# Interface chemistry of a minibinder against a Prevotellaceae lipocalin-like protein

The starting design was a 75-residue minibinder that lay with its first and third helices against a lipocalin-like domain-containing protein from Prevotellaceae. All complexes described here were modeled, and the binding outcomes are predictions drawn from those models.

Target: MFIYLITQTNLDMRCVIILSFLALCACKATSKKAFGPEQRLTYSKQEAKSSCVGERINWQAISLTNKCPLVKSKETLPYDKRIDIKTVKYNLIESKLLKGASAFLCDGGNKLRYLPLPNKGDVSLILVPMDCGDFDYRFYLLTIKNNTVISDLYVEGIWYEPGGPELEEITSFKIDKNFSVKVKTISLGSPQKVRNYIIRYDGKIIEKKN

Starting design: GVPPLTGRDLKAIRRFVARAVARARKRRGSRATRRRELRIALRLVDRGLRGAQSNAQRHILSFLRRHARRYLRAQ

The two are predicted to dock like this:
């Protein structure tokens, strides 16, 4: 029974499931239950007061512009939190409302999951999970200006060796009051690496070099 | 031109690479078969990179390429 599940190469498209058997607790923890659409319903109650004025209905003029497809963040700067993927609740936005957002979708869906961060002027900041495939938790910081994705940066997550359970990298980040982004990466057998970035008013994320 | 990389394509490439790497790591099958699968994986990753639409997609594909190359050299 277990030998057949492990040795059935004809189930290659289910190799994730077989590897999940070997990593029982991790497989259950990596189920996509935590990323369900329930987060949208919770956030829309609070978003009724946000700068997202979809409910302030003059759809002809206001909703057709760059106004408010994204909800206002409850976060403040400095931001120095780790995302708990077991409890996180996402906002949703139709990917067609943001030019370039489809590049961050992993399956045939049309809605982008995100967590809003404080804006820098008219540049919106969001965290987007990209767990394309058997899940490893991975978040990218996107900058959005005029309903267009300007930049994306990997900021938080865990990477395992492909096809195996061995930990490769852990990455985390923080953003200060000046919109400087510090990204730390810890790799197996290597010293910690720190990369520093600044978010510009045009939405570009520029690495600060020494 | 080169078609834009979709999330479905990226998922499929990731699954293929993970399988090829796992088999190479465990030395399953013949050496010739393991090397062939890793070379196919690298071709899929390179095609994906040509169609990549974001730094996130390129980041994921570059990670996969690094590992597939490592295991191919080790066979």
């Amino acid at each position: 029974m277990f030998i057949y599940l492990i040795t059935q190469t004809n189930l290659d498209m289910r190799c994730v499931i077989i590897l999940s058997f070997l990593a029982l607790c991790a497989c259950k923890a990596t189920s996509k239950k935590a990323f369900g659409p329930e987060q949208r319903l919770t956030y829309s109650k609070q978003e009724a007061k946000s700068s997202c004025v979809g409910e302030r209905i003059n759809w002809q003029a206001i909703s057709l512009t760059n106004k408010c497809p994204l909800v206002k963040s409850k976060e403040t700067l400095p931001y120095d939190k780790r995302i708990d993927i077991k409890t996180v609740k996402y906002n949703l936005i139709e990917s067609k409302l943001l030019k370039g957002a489809s590049a961050f979708l992993c399956d045939g869906g049309n809605k982008l999951r995100y967590l809003p961060l404080p804006n820098k002027g008219d540049v919106s900041l969001i965290l987007v999970p990209m767990d394309c495939g058997d899940f490893d938790y991975r978040f990218y910081l996107l900058t959005i200006k005029n309903n267009t994705v300007i930049s994306d940066l990997y900021v938080e997550g865990i990477w395992y060796e492909p096809g195996g359970p061995e930990l490769e990298e852990i990455t985390s980040f923080k953003i200060d009051k000046n919109f400087s982004v510090k990204v730390k990466t810890i790799s197996l057998g290597s010293p910690q690496k720190v990369r520093n970035y600044i978010i510009r008013y045009d939405g570009k994320i520029i690495e600060k070099k020494n | 031109g080169v078609p834009p990389l979709t999330g479905r394509d990226l998922k499929a490439i990731r699954r293929f690479v993970a399988r090829a790497v796992a088999r190479a790591r465990k030395r399953r099958g013949s050496r010739a078969t393991r090397r062939r699968e890793l070379r196919i994986a690298l071709r899929l990753v390179d095609r994906g990179l040509r169609g990549a639409q974001s730094n996130a997609q390129r980041h994921i594909l570059s990670f996969l390429r690094r590992h597939a190359r490592r295991y191919l050299r080790a066979q």

Below, residues numbered up to 75 belong to the binder, and all higher numbers to the target. Helix 3 made most of the contacts: A56, H59, I60 and F63 covered a surface formed by F104, M130, Y140, Y154 and W159, while R66 and R70 formed salt bridges with nearby glutamates. Helix 1 ran from the loop around C132 to the loop around P162. Each candidate was made from the baseline, the best design up to that point, and compared with it.

## 1. R23Q and H67D

With R23Q and H67D, computed binding went down. Position 23, in helix 1, had no steady contact either way. In helix 3, H67 had rested against P162 and E168, whereas aspartate lost that packing and sat near the negative E161. The binder shifted, and H59 and I60 left W159. Charge repulsion is a plausible cause, although the edits were not separated.

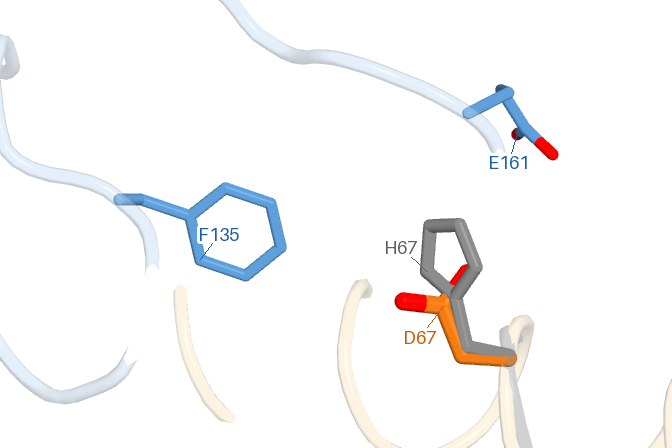
H67D near target F135 and E161, with the old binder laid onto the new pose (old side chain gray, new orange, target blue). These views use one predicted model apiece and draw its polar contacts as dashes; a bond that most other predictions lack is treated as absent in the text.

## 2. R14A and S54A

The pair R14A and S54A came out far behind in the prediction. R14, in helix 1, had hydrogen-bonded to the C132 backbone and packed against D134, and the loop residue S54 had touched F104. Neither alanine held a steady contact, and the binder moved. Removing the long arginine may have cost helix 1 an anchor.

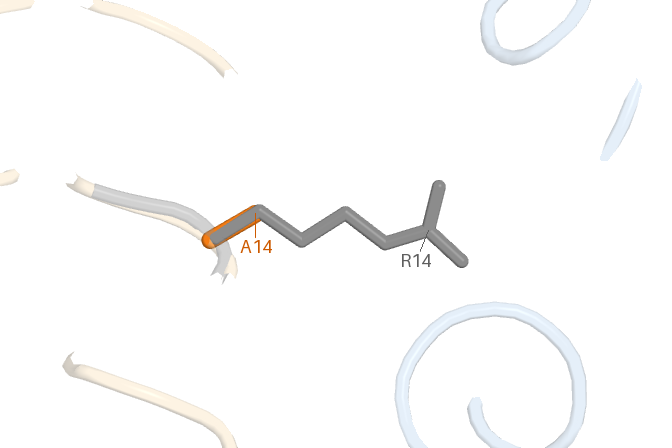
R14A, with the old binder laid onto the new pose and no target residue close enough to draw.

## 3. S54D and F63Y

Predicted affinity fell sharply with S54D and F63Y. S54 had lain against F104, and F63 against W159, P162 and E168. The candidate could not be placed reliably, so its contacts are unknown. Both edits added polarity beside an aromatic target residue, and either might have been unfavorable.

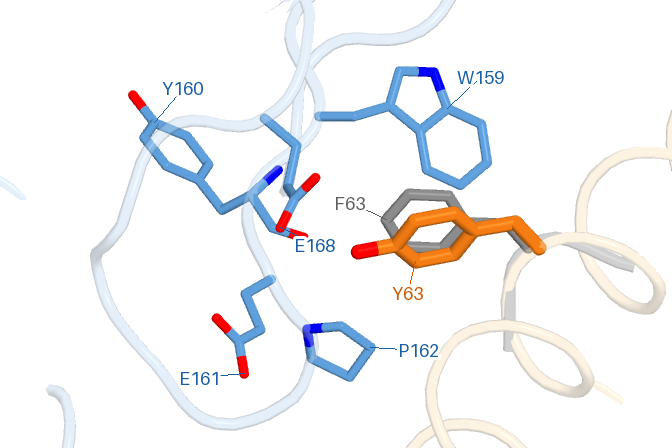
F63Y laid onto the earlier pose, with target W159, Y160, E161, P162 and E168.

## 4. G7L

The single edit G7L sent computed binding far down. Glycine, early in helix 1, had only grazed L105 and C106. Leucine packed against both, but the binder shifted, parting Q57 from A103 and loosening H59 from Y140. The added bulk apparently gained local contact at the expense of helix 3.

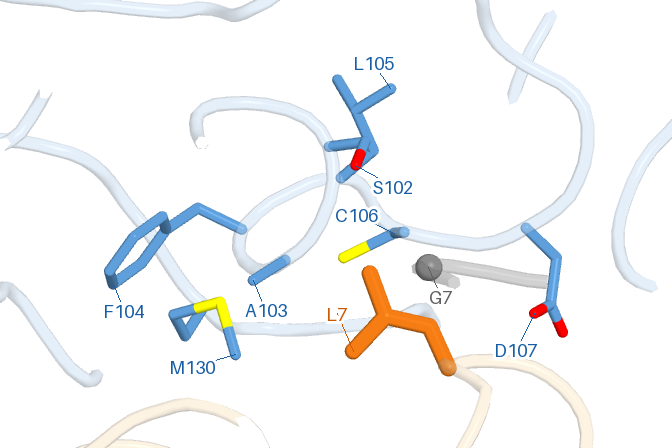
G7L beside target residues S102 to D107 and M130.

## 5. A18G and R28Y

Combining A18G with R28Y produced a large fall in predicted affinity. A18 had rested on P162, which glycine merely brushed, while loop position 28 made no steady contact with either side chain. The pose changed, breaking the salt bridges from R66 to E169 and R70 to E168. Glycine removes a methyl group and tends to destabilize helices, making it the likelier cause.

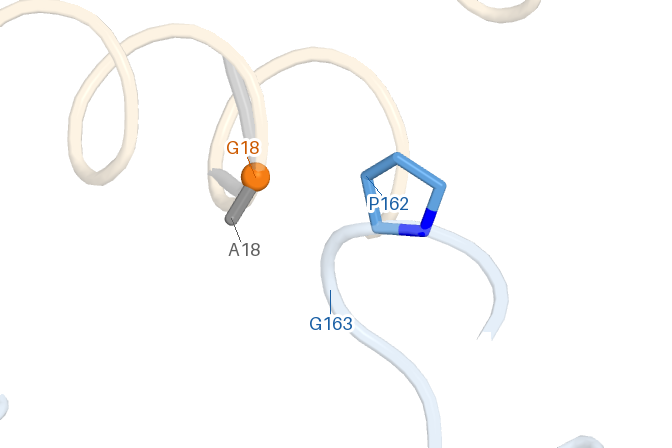
A18G near target P162 and G163, with the old binder laid onto the new pose.

## 6. R23N

R23N left computed binding about the same, and the baseline was kept. Neither residue engaged the target steadily, which probably explains the tolerance, even though the binder shifted and R66 lost its salt bridge to E169.

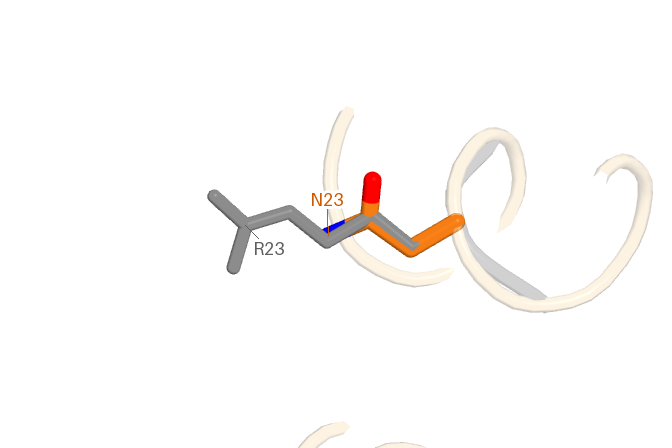
R23N, with the old binder laid onto the new pose and no target residue within drawing range.

## 7. S54A and H67Y

The candidate carrying S54A and H67Y finished far behind in the prediction. No dependable pose emerged to show what replaced the contacts of S54 with F104, or of H67 with P162 and E168. The cause therefore remained unresolved.

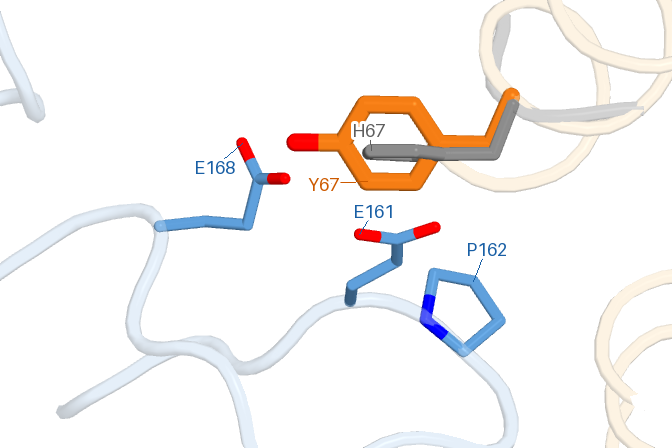
H67Y laid onto the earlier pose, with target E161, P162 and E168.

## 8. D9E and H67F

With D9E and H67F, computed binding went up, and both edits entered the baseline. Position 9, in helix 1, had no steady contact before or after. F67 kept the histidine's packing on P162 and E168 and added E161. As the binder resettled, V21 reached P162 and F63 reached Y160. A nonpolar ring may suit the proline and the aliphatic stems of the glutamates, though it was not tested alone.

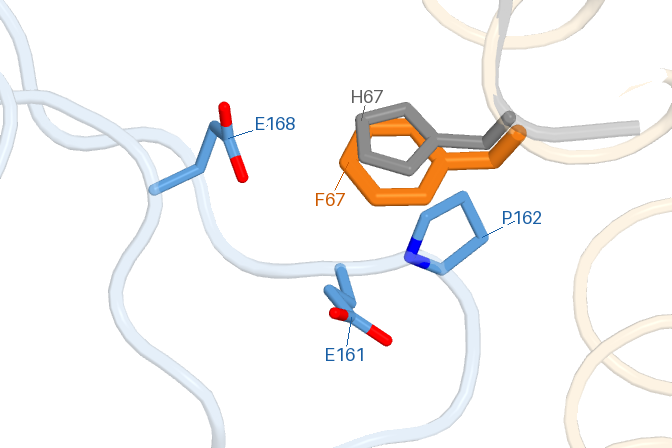
H67F against target E161, P162 and E168.

## 9. F63M

Predicted affinity rose with F63M, which was carried forward. Phenylalanine had touched W159, Y160, P162 and E168; methionine kept only W159 and added E169. F67 now also reached W159, although A18, A22 and L64 lost contacts around P162. The slimmer, flexible side chain perhaps let positions 63 and 67 fit the tryptophan together.

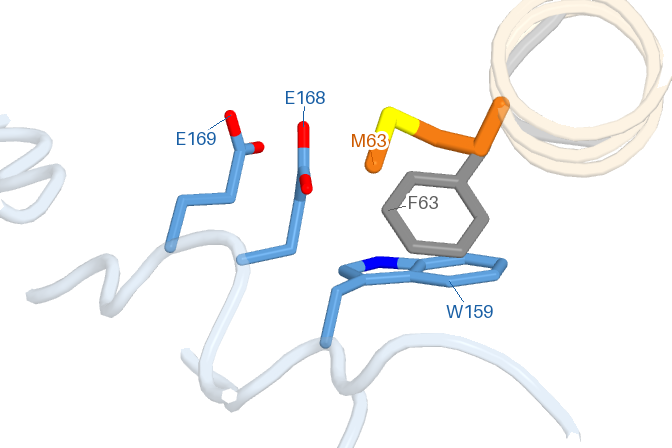
F63M near target W159, E168 and E169, with the old binder laid onto the new pose.

## 10. N55K and F67S

Computed binding dropped steeply with N55K and F67S. N55, at the start of helix 3, had hydrogen-bonded with D152, and F67 had covered W159, E161, P162 and E168. The new pose was too uncertain to interpret. Serine could hardly fill the ring's space, but the lysine may also have contributed.

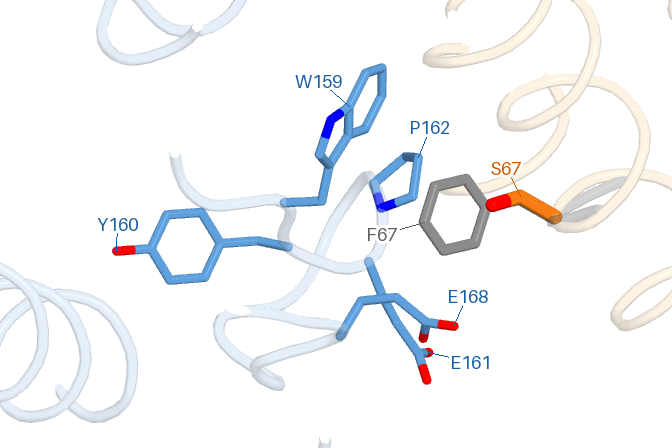
F67S laid onto the earlier pose, with target residues W159 to P162 and E168.

## 11. Y71R

Y71R came out roughly level in the prediction and was not adopted. Near the end of helix 3, tyrosine had packed against E161 and hydrogen-bonded to it. Arginine formed a salt bridge instead, seemingly an even exchange.

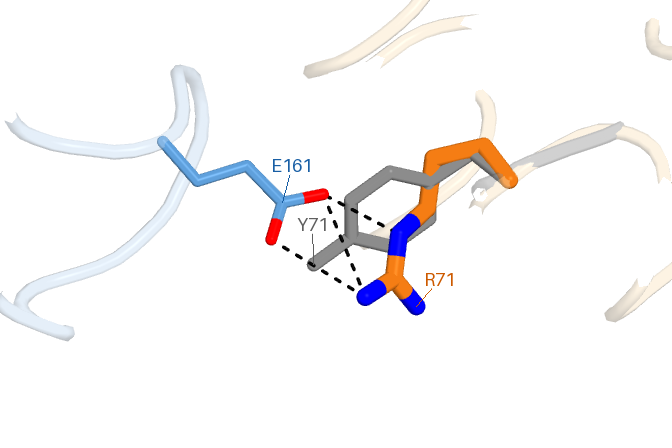
Y71R beside target E161.

## 12. R14E and S54A

R14E together with S54A raised predicted affinity, and both joined the baseline. R14 had bonded to the C132 backbone and formed a salt bridge with D134, but lay near the positive R138. Glutamate paired with R138, accepted hydrogen bonds from the D134 and F135 backbone, and packed along G133 to F135, despite sharing the charge of D134. A54 touched F104 as serine had. Since S54A also appeared in candidate 2, where alanine replaced R14, the glutamate probably drove the gain, although the baselines differed.

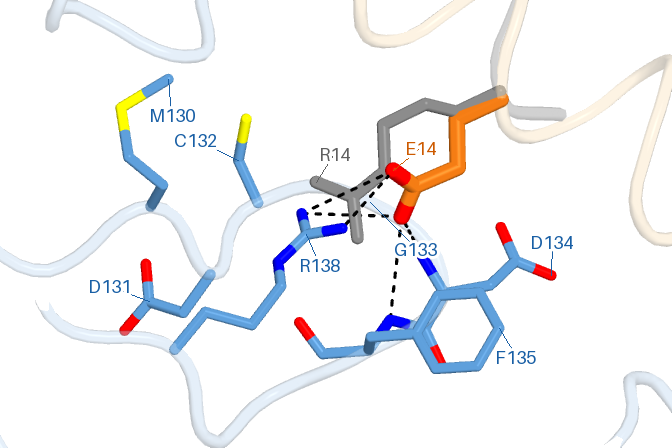
R14E among target residues M130 to F135 and R138.

## 13. Y71W

With Y71W, computed binding was essentially unchanged, so tyrosine stayed. Tryptophan retained the hydrogen bond to E161 but not the packing, suggesting that the packing mattered little.

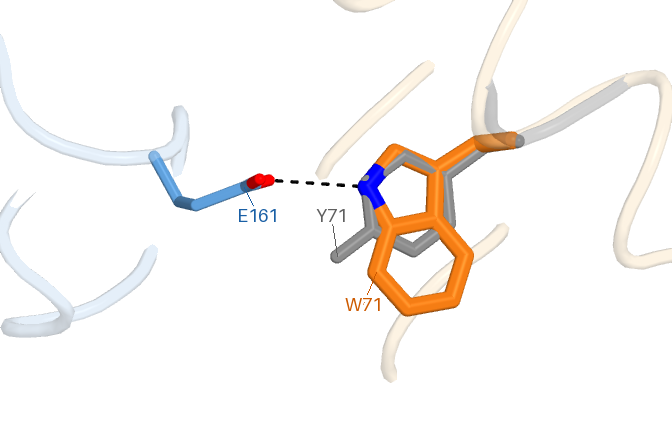
Y71W beside target E161, with the old binder laid onto the new pose.

## 14. I60F and F67D

I60F and F67D put the candidate far behind in the prediction. In helix 3, I60 had packed on M130, R138 and W159; phenylalanine exchanged M130 for C132 and F135, and E14 lost its backbone hydrogen bonds. D67 hydrogen-bonded to W159 and still touched P162, but gave up packing on the glutamates and brought negative charge near E168. Crowding at position 60, repulsion at 67, or both could explain the result.

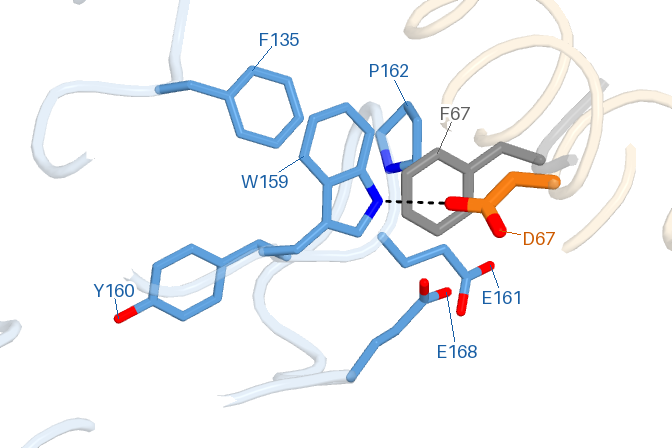
F67D among target F135, W159 to P162 and E168.

## 15. A54Y and Y71N

Predicted affinity held about steady with A54Y and Y71N, and neither was kept. Y54 extended the alanine's contact with F104 to G100, A103 and V149. N71 preserved the hydrogen bond to E161 without the tyrosine's packing. E14 meanwhile lost its bond to the F135 backbone, so gains and losses may have offset each other.

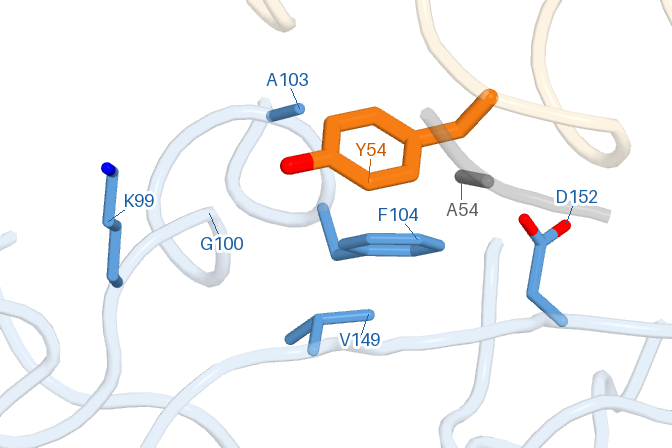
A54Y among target K99, G100, A103, F104, V149 and D152.

## The best design and the target's preferences

The best design was candidate 12, carrying D9E, R14E, S54A, F63M and H67F. It came out far ahead of the start in the prediction, with a confidently modeled interface.

Final design: GVPPLTGRELKAIERFVARAVARARKRRGSRATRRRELRIALRLVDRGLRGAQANAQRHILSMLRRFARRYLRAQ

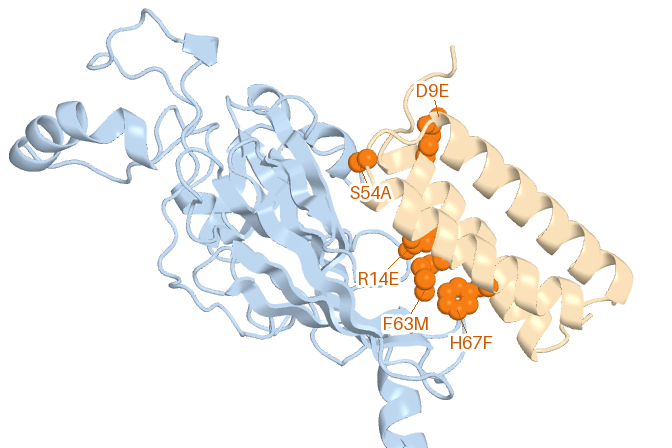
The final complex, with the target pale blue, the binder pale orange and the changed side chains as orange spheres.

The predictions favored a largely nonpolar face on helix 3: A56 against F104, M130 and Y140, I60 against M130 and W159, and flexible M63 beside aromatic F67 on W159. Polar contacts from N55 to D152, Q57 to A103 and H59 to Y140 bordered this core, although none was varied alone. Charges matched their surroundings, with E14 facing R138 and the adjacent loop backbone, and R25, R66 and R70 facing the target's glutamates. Position 71 tolerated varied side chains able to bond with E161, and position 54 accommodated serine, alanine or tyrosine.

The predictions argued most directly against bulk at position 7. With less certainty, because the edits came in pairs, they also disfavored alanine at 14, glycine at 18, aspartate at 54, phenylalanine at 60, tyrosine at 63, and aspartate, serine or tyrosine at 67.